Researcher: The target is itaconyl-CoA hydratase from Sphingomonadaceae.

Target sequence: MSEVVYFEDVSVGDTIHFGPLSVSREEIIAFAAEYDPQPFHLSDEEAAATHFGSLSASGWQSTALFMKMFVAEMQKVQGRQEASLGAIGVDELRWLRPVRPGDTLRGMSEVIETKASRNRPEMGVVRTRVTMINQNDEPVMTMKPIALFRTRPA

Starting minibinder: SNARMFMRMFMRMMFKAATGGDEETMKKYDALLDDVFDLAKKNGSDSSYAVSPDEWYDIWLKYFGR

This is the structural model for those sequences.
Amino acid sequence: MSEVVYFEDVSVGDTIHFGPLSVSREEIIAFAAEYDPQPFHLSDEEAAATHFGSLSASGWQSTALFMKMFVAEMQKVQGRQEASLGAIGVDELRWLRPVRPGDTLRGMSEVIETKASRNRPEMGVVRTRVTMINQNDEPVMTMKPIALFRTRPA
Amino acid sequence: SNARMFMRMFMRMMFKAATGGDEETMKKYDALLDDVFDLAKKNGSDSSYAVSPDEWYDIWLKYFGR
Repeated sequence: MSEVVYFEDVSVGDTIHFGPLSVSREEIIAFAAEYDPQPFHLSDEEAAATHFGSLSASGWQSTALFMKMFVAEMQKVQGRQEASLGAIGVDELRWLRPVRPGDTLRGMSEVIETKASRNRPEMGVVRTRVTMINQNDEPVMTMKPIALFRTRPA
Repeated sequence: SNARMFMRMFMRMMFKAATGGDEETMKKYDALLDDVFDLAKKNGSDSSYAVSPDEWYDIWLKYFGR
């Protein structure tokens, strides 16, 4: 059984489910202290004076947690990522709802477009739509990653 | 910028997971990312994806080709 997913193996509508993963207060504070040290990501008292209302994770932390869950899912199939050339960016990143201590996150990645490169026939472009939800089935983040894959060797 | 910094982290984490992350391979990928973000800056974009797929692939070949 081939484990490698080449560009030709990717079809629009293909889905990957990821998670669940619980988010702790300590993780929220540690991430914010290092990467996004805004008071409302560090303290309930500070957050109470804002539209957040209570301590919430940085939106960037939510995006990193997607990555953690997605990679864990991909690693369940050995060699699956060997033809991946990596993600070159994301379109339409939206943080839709605060993520708070104790929330459980999960979601889905769906392929929405594949496009072979005309000028570089050994690779193609795959676009996906990611939706991450909390324990109440409420969306917390969406985005559209752009990834490159090798085509199958001749 | 904060957006560029996090996008670089995101791409690096994806690559490390995909390849197992040995030291030599990660050094090449870090150099690749330097070139990608330098080219994005020269293109006049603040976007974390301001290089085209073809441009990205050409940089990839520099470090991982043949």

Modeller: All structures and outcomes here are computed rather than measured, with effects on binding inferred from how the predicted interfaces score.

Researcher: What does Met9Phe + Met14His + Pro53Tyr do to the binder?

Modeller: It is predicted to be deleterious. Originally, Met9 and Met14 in helix 1 lie against target Tyr35 and Met67 respectively, and Pro53 in helix 3 meets target Ile88 and Val125. The variant cannot be placed reliably. A polar histidine or bulky tyrosine may suit these hydrophobic spots poorly, but no substitution is isolated.

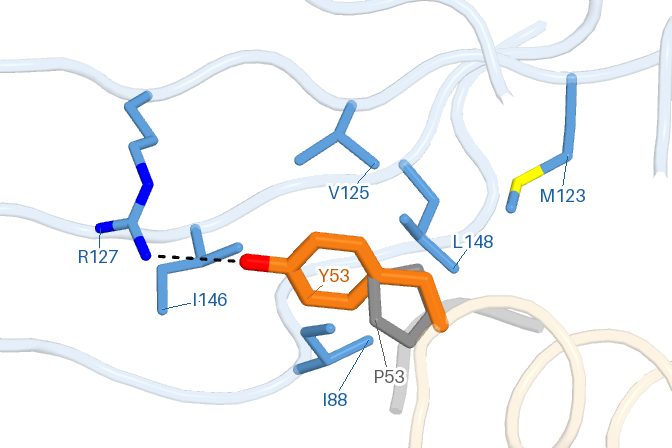
Pro53Tyr, with the old side chain gray, the new one orange and target residues, including Ile88 and Val125, blue. Here and below, any dashes link polar atoms that lie close in one sampled model; some don't hold up in repeat predictions, and the text doesn't count them.

Researcher: Back on the starting design, what about Ser48Gly + Asp58Ser + Trp60Lys?

Modeller: That is inferior by the score. It removes Asp58's salt bridge to target Arg120 and the binder Trp60 ring that covers target Leu85, while glycine may loosen the loop. The new contacts are too uncertain to describe, and the start remains the incumbent.

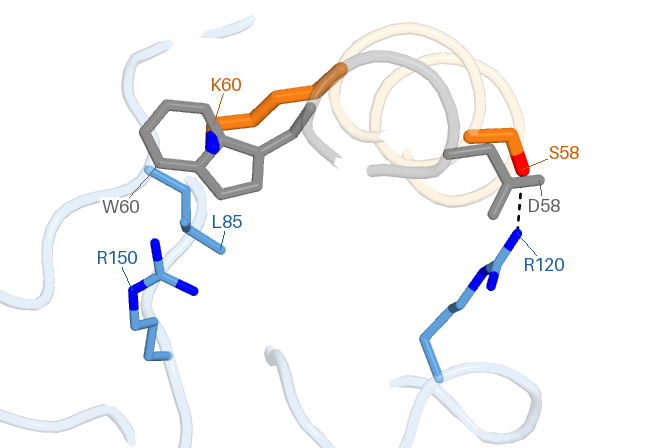
Trp60Lys + Asp58Ser beside target Leu85, Arg120 and Arg150.

Researcher: And Met7Leu + Pro53Leu + Asp54Ala?

Modeller: This trial is predicted to be neutral, so it is not kept. Leu7 loses methionine's contact with target Val90, Leu53 only grazes the patch where proline sat, and Ala54 cannot hydrogen-bond to target Ser117. New contacts may compensate: binder Met14 reaches target Phe66, and binder Ala18 forms a backbone hydrogen bond with target Glu82.

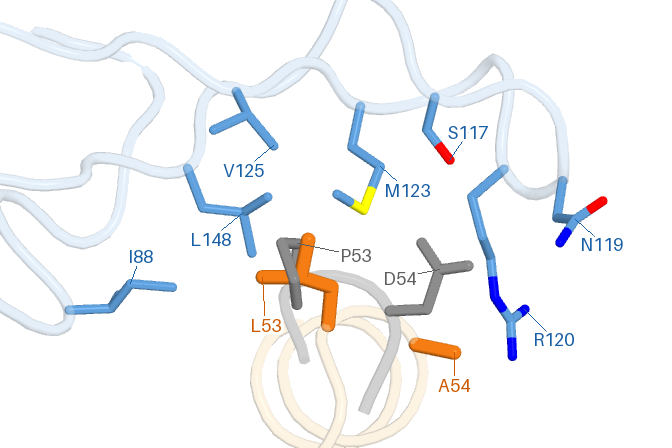
Pro53Leu + Asp54Ala near target Ile88, Ser117, Arg120 and Val125.

Researcher: How does Asn2Met + Tyr49Leu + Trp56His fare?

Modeller: It gives a large predicted gain and becomes the incumbent. In the loop, Tyr49 lay against target Val90 and hydrogen-bonded to Asp91; Leu49 fits against target Gly89, Asp91 and Ile146. Next door, binder Ser48 gains a hydrogen bond to the backbone of target Ile88. Met2 brushes target Trp60, where asparagine had no lasting contact, and His56 keeps target Ile88 and Leu148 but releases Leu85. Smaller side chains may let the loop and helix 3 settle closer, though the credit cannot be divided.

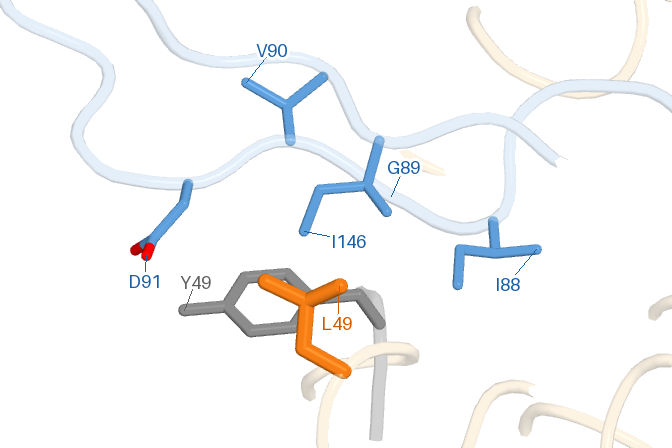
Tyr49Leu among target Gly89, Val90, Asp91 and Ile146.

Researcher: On that design, what does Tyr57Ile do?

Modeller: It is far inferior by the score. Tyr57 in helix 3 spans target Leu85, Arg120, Glu122 and Met123, and hydrogen-bonds to Glu122. Isoleucine retains Arg120 and Met123 and adds Leu148, but loses Leu85 and Glu122. Binder Leu49, Asp54 and His56 also shed contacts. A short, branched side chain probably cannot bridge this partly polar site.

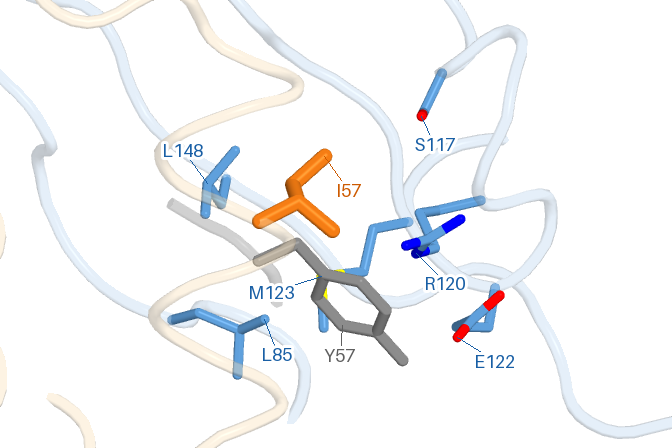
Tyr57Ile with target Leu85, Arg120, Glu122 and Met123.

Researcher: What about Leu49Ile + Tyr57Leu + Asp58Leu?

Modeller: The predicted loss is large. No dependable arrangement emerges for the complex. Leucines can supply neither Tyr57's hydrogen bond to target Glu122 nor Asp58's salt bridge to target Arg120, a plausible cause, although the altered branching at binder position 49 could contribute.

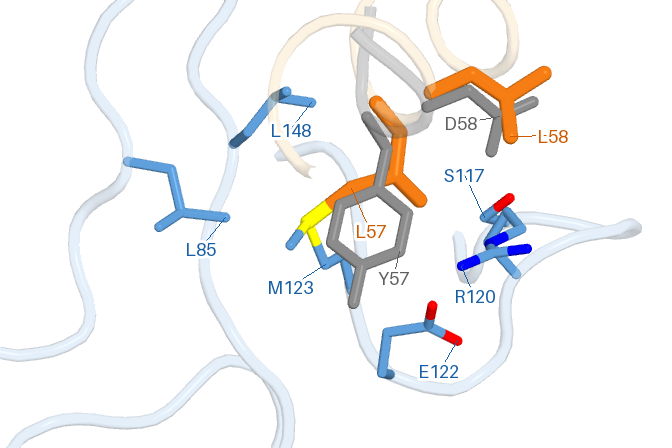
Tyr57Leu + Asp58Leu near target Arg120, Glu122 and Met123.

Researcher: And Phe10Tyr alone?

Modeller: It is predicted to be deleterious. Phe10 projects from helix 1 into a hydrophobic patch of target Phe66, Met67, Ala87 and Val90. Tyrosine keeps only Met67 and Ala87, and binder Phe6, Met7 and Met11 lose contacts too. The added hydroxyl probably fits poorly in these nonpolar surroundings and disturbs the helix's seating.

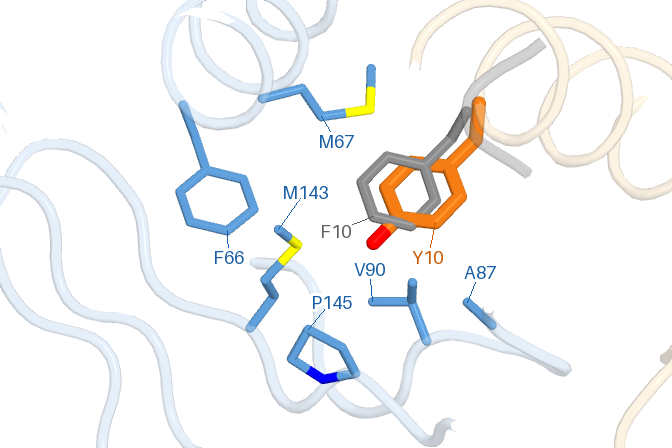
Phe10Tyr among target Phe66, Met67, Ala87 and Val90.

Researcher: What happens with Phe6Trp + Met11Val + Phe15Val?

Modeller: By the score, it is much inferior to the incumbent. Trp6 still meets target Trp60 but trades Tyr35 for Asp36. The valines make no lasting contact, whereas Met11 reached target Ala87 and Ile88 and Phe15 skimmed target Leu85. Valine is short and a weak helix former, and either property could matter in helix 1.

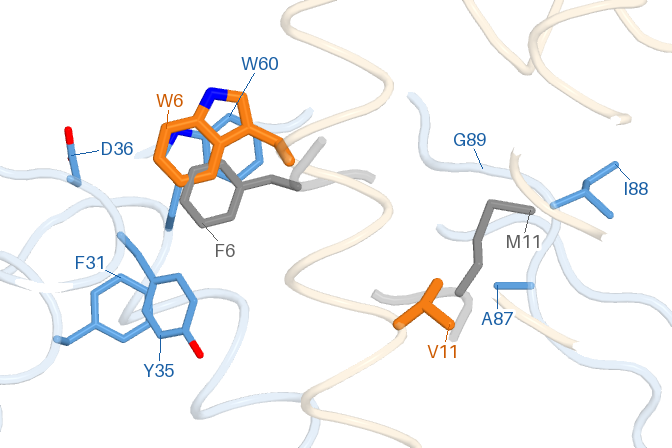
Phe6Trp + Met11Val with target Tyr35, Asp36, Trp60, Ala87 and Ile88.

Researcher: How about Asp54Met + His56Val + Trp60Met?

Modeller: That is predicted to be strongly deleterious. In the incumbent's helix 3, Asp54 hydrogen-bonds to target Ser117, His56 rests on target Ile88 and Leu148, and Trp60 meets target Leu85 and Arg150. Removing a polar anchor and both rings may unseat the helix, but the variant's placement is too uncertain to tell.

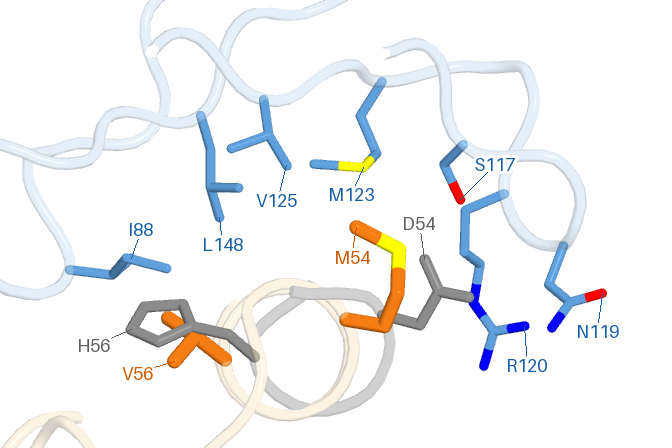
Asp54Met + His56Val beside target Ile88, Ser117, Arg120 and Leu148.

Researcher: And Met11Leu + Asp54Ile + Asp58Glu?

Modeller: It brings a predicted loss. Leu11 holds target Ala87 but lets go of Ile88, and Ile54 stays against target Arg120 without the hydrogen bond to Ser117. Glu58 preserves the salt bridge to target Arg120, so the other substitutions are likelier causes, though neither is tested alone.

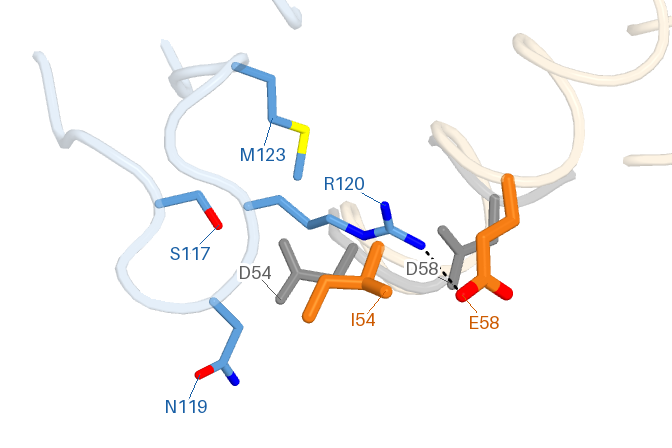
Asp54Ile + Asp58Glu near target Ser117 and Arg120.

Researcher: What does Tyr29Asn do?

Modeller: It causes a large predicted loss. Tyr29 in helix 2 only grazes target Ala87, and losing that contact hardly explains the result. However, the binder shifts: Phe6, Met7 and Phe10 leave target Tyr35, Val90 and Met67 respectively, while Phe10 and Met13 find other partners. The tyrosine may support the binder's own fold and so position helix 1.

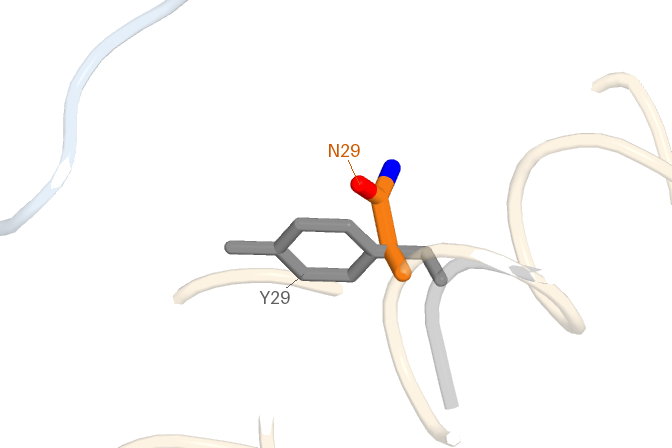
Tyr29Asn, with the old binder laid onto the new pose and no target residue close enough to draw.

Researcher: What about Tyr57Leu by itself?

Modeller: It is far inferior by the score. The model cannot settle where this variant sits, so replacing the tyrosine is damaging even with binder Leu49 and Asp58 intact. Like isoleucine, leucine lacks the ring and the hydroxyl that appear to suit the site around target Glu122.

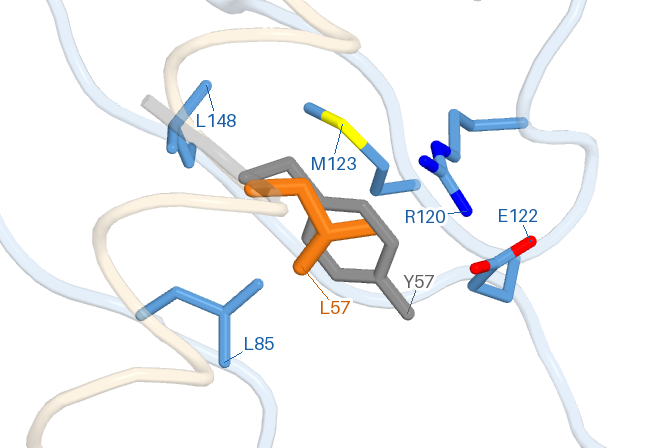
Tyr57Leu with target Leu85, Arg120, Glu122 and Met123.

Researcher: How does Ala31Lys + Ser48Pro compare?

Modeller: It is superior by the score, and both substitutions carry forward. Position 31 in helix 2 has no stable target contact before or after. Pro48 gives up serine's hydrogen bond to the backbone of target Ile88 and only brushes Ile88 and Gly89. The contacts do not explain the gain; proline might stiffen the loop in a useful shape.

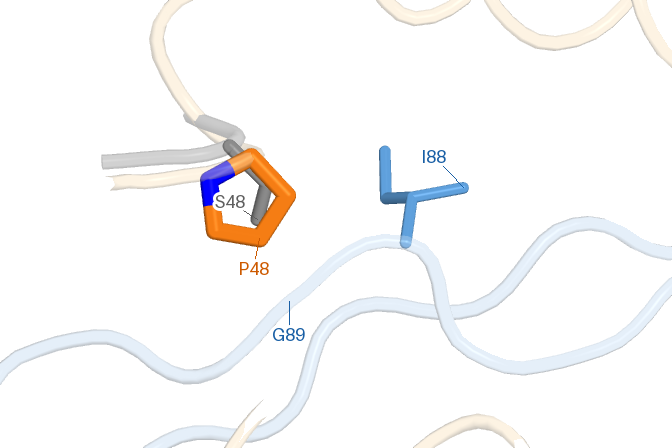
Ser48Pro beside target Ile88 and Gly89.

Researcher: From there, what about Ala17Thr + Asp54Arg + Trp60Phe?

Modeller: The trial is predicted to be strongly deleterious. Ala17 sat against target Val71, binder Trp60 against target Leu85, and Asp54 against target Ser117 and Arg120. Arginine at 54 could repel Arg120, but without a trustworthy model of the new complex that remains an inference.

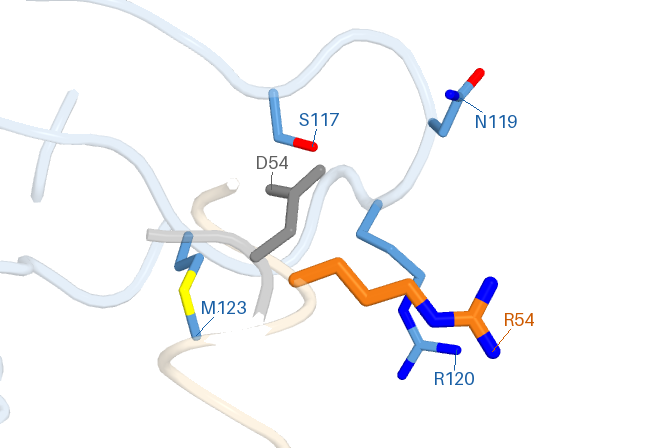
Asp54Arg near target Ser117, Asn119 and Arg120.

Researcher: And Asp22Ser + Glu23Pro + Trp60Tyr?

Modeller: This is predicted to be beneficial and becomes the incumbent. Binder Tyr60 keeps tryptophan's contact with target Leu85 and adds a hydrogen bond to target Arg150, so it seems to suit both neighbours. Positions 22 and 23, around the start of helix 2, stay off the interface but could influence the fold. Elsewhere, Met2 gains target Asp36 and Phe10 loses target Met143. The gain belongs to the set as a whole.

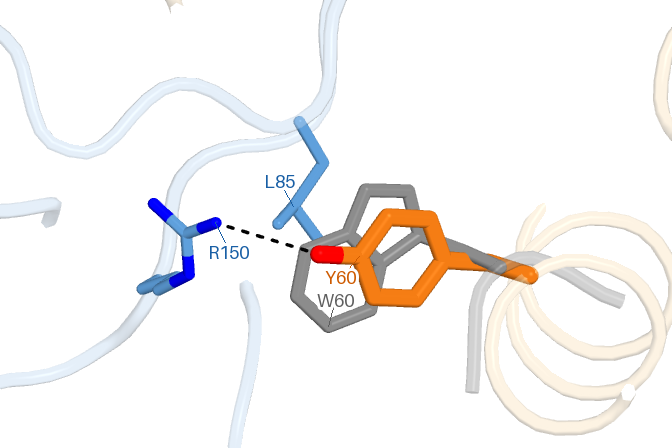
Trp60Tyr with target Leu85 and Arg150.

Researcher: What does Ala3Glu do?

Modeller: It yields a predicted gain and is kept. Ala3 rested on target Trp60, which glutamate touches only lightly, and binder His56 loses target Leu148, so the contacts offer no explanation. A negative charge near the start of helix 1 may stabilize that helix.

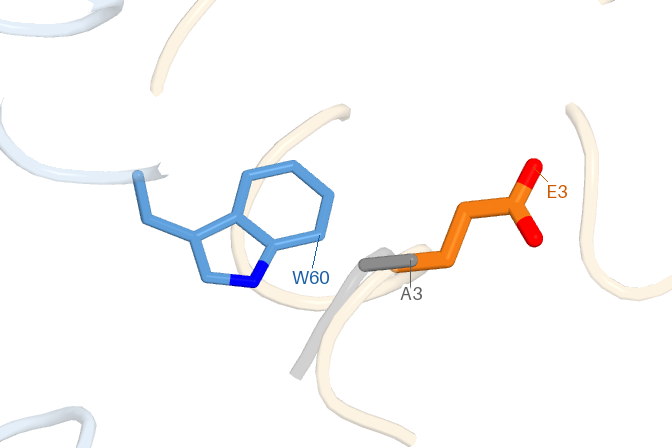
Ala3Glu beside target Trp60.

Researcher: How about Met11Asn + Leu49Asn + Tyr57Phe?

Modeller: It is much inferior by the score. Asn11 hydrogen-bonds to the backbone of target Ile88, and Asn49 to target Asp91 and the Val90 backbone, but much of the nonpolar contact made by Met11 and Leu49 disappears. Phe57 keeps tyrosine's neighbours without the hydrogen bond to target Glu122, and binder Tyr60 loses its bond to target Arg150. The new hydrogen bonds apparently fail to repay those losses, perhaps because polar groups must shed water to form them.

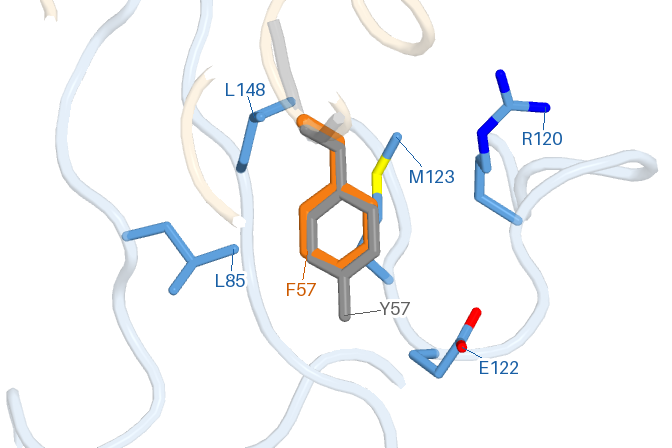
Tyr57Phe among target Leu85, Arg120, Glu122 and Met123.

Researcher: Which design is best overall?

Modeller: The incumbent after Ala3Glu, which is far superior to the start by the score and has a confidently predicted interface. It carries Asn2Met + Ala3Glu + Asp22Ser + Glu23Pro + Ala31Lys + Ser48Pro + Tyr49Leu + Trp56His + Trp60Tyr.

Final sequence: SMERMFMRMFMRMMFKAATGGSPETMKKYDKLLDDVFDLAKKNGSDSPLAVSPDEHYDIYLKYFGR

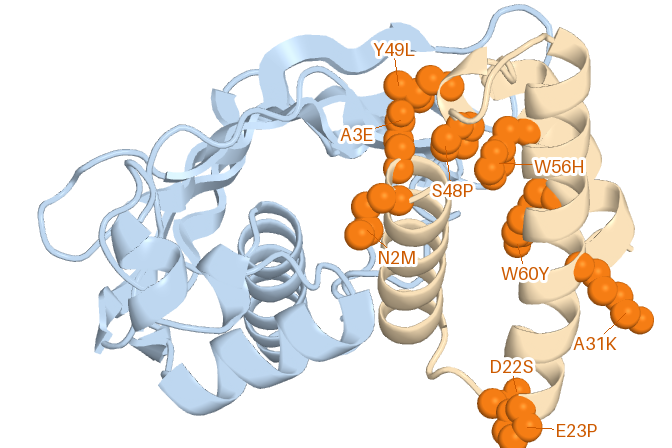
The final complex, with the target pale blue, the binder pale orange and side chains that differ from the start as orange spheres.

Researcher: What does this target want from a binder?

Modeller: The predictions favor a hydrophobic face on helix 1, with Phe10 against target Phe66, Met67 and Val90, Phe6 against target Trp60, and a long side chain like Met11 reaching target Ala87 and Ile88. In the loop, they favor designs with leucine at 49, against the target strands bearing Gly89 and Ile146.

On helix 3, they favor Pro53 and His56 over target Ile88, along with specific polar partners: Asp54 for target Ser117, an acidic residue at 58 for target Arg120, and tyrosines at 57 and 60 that cover target Leu85 while bonding to Glu122 and Arg150.

Single substitutions give the clearest warnings: avoid leucine or isoleucine at binder position 57, a hydroxyl on Phe10, and asparagine in place of Tyr29, despite its slight target contact. Combined trials suggest, less firmly, avoiding short or polar residues at 11 and 49 and a positive charge at 54.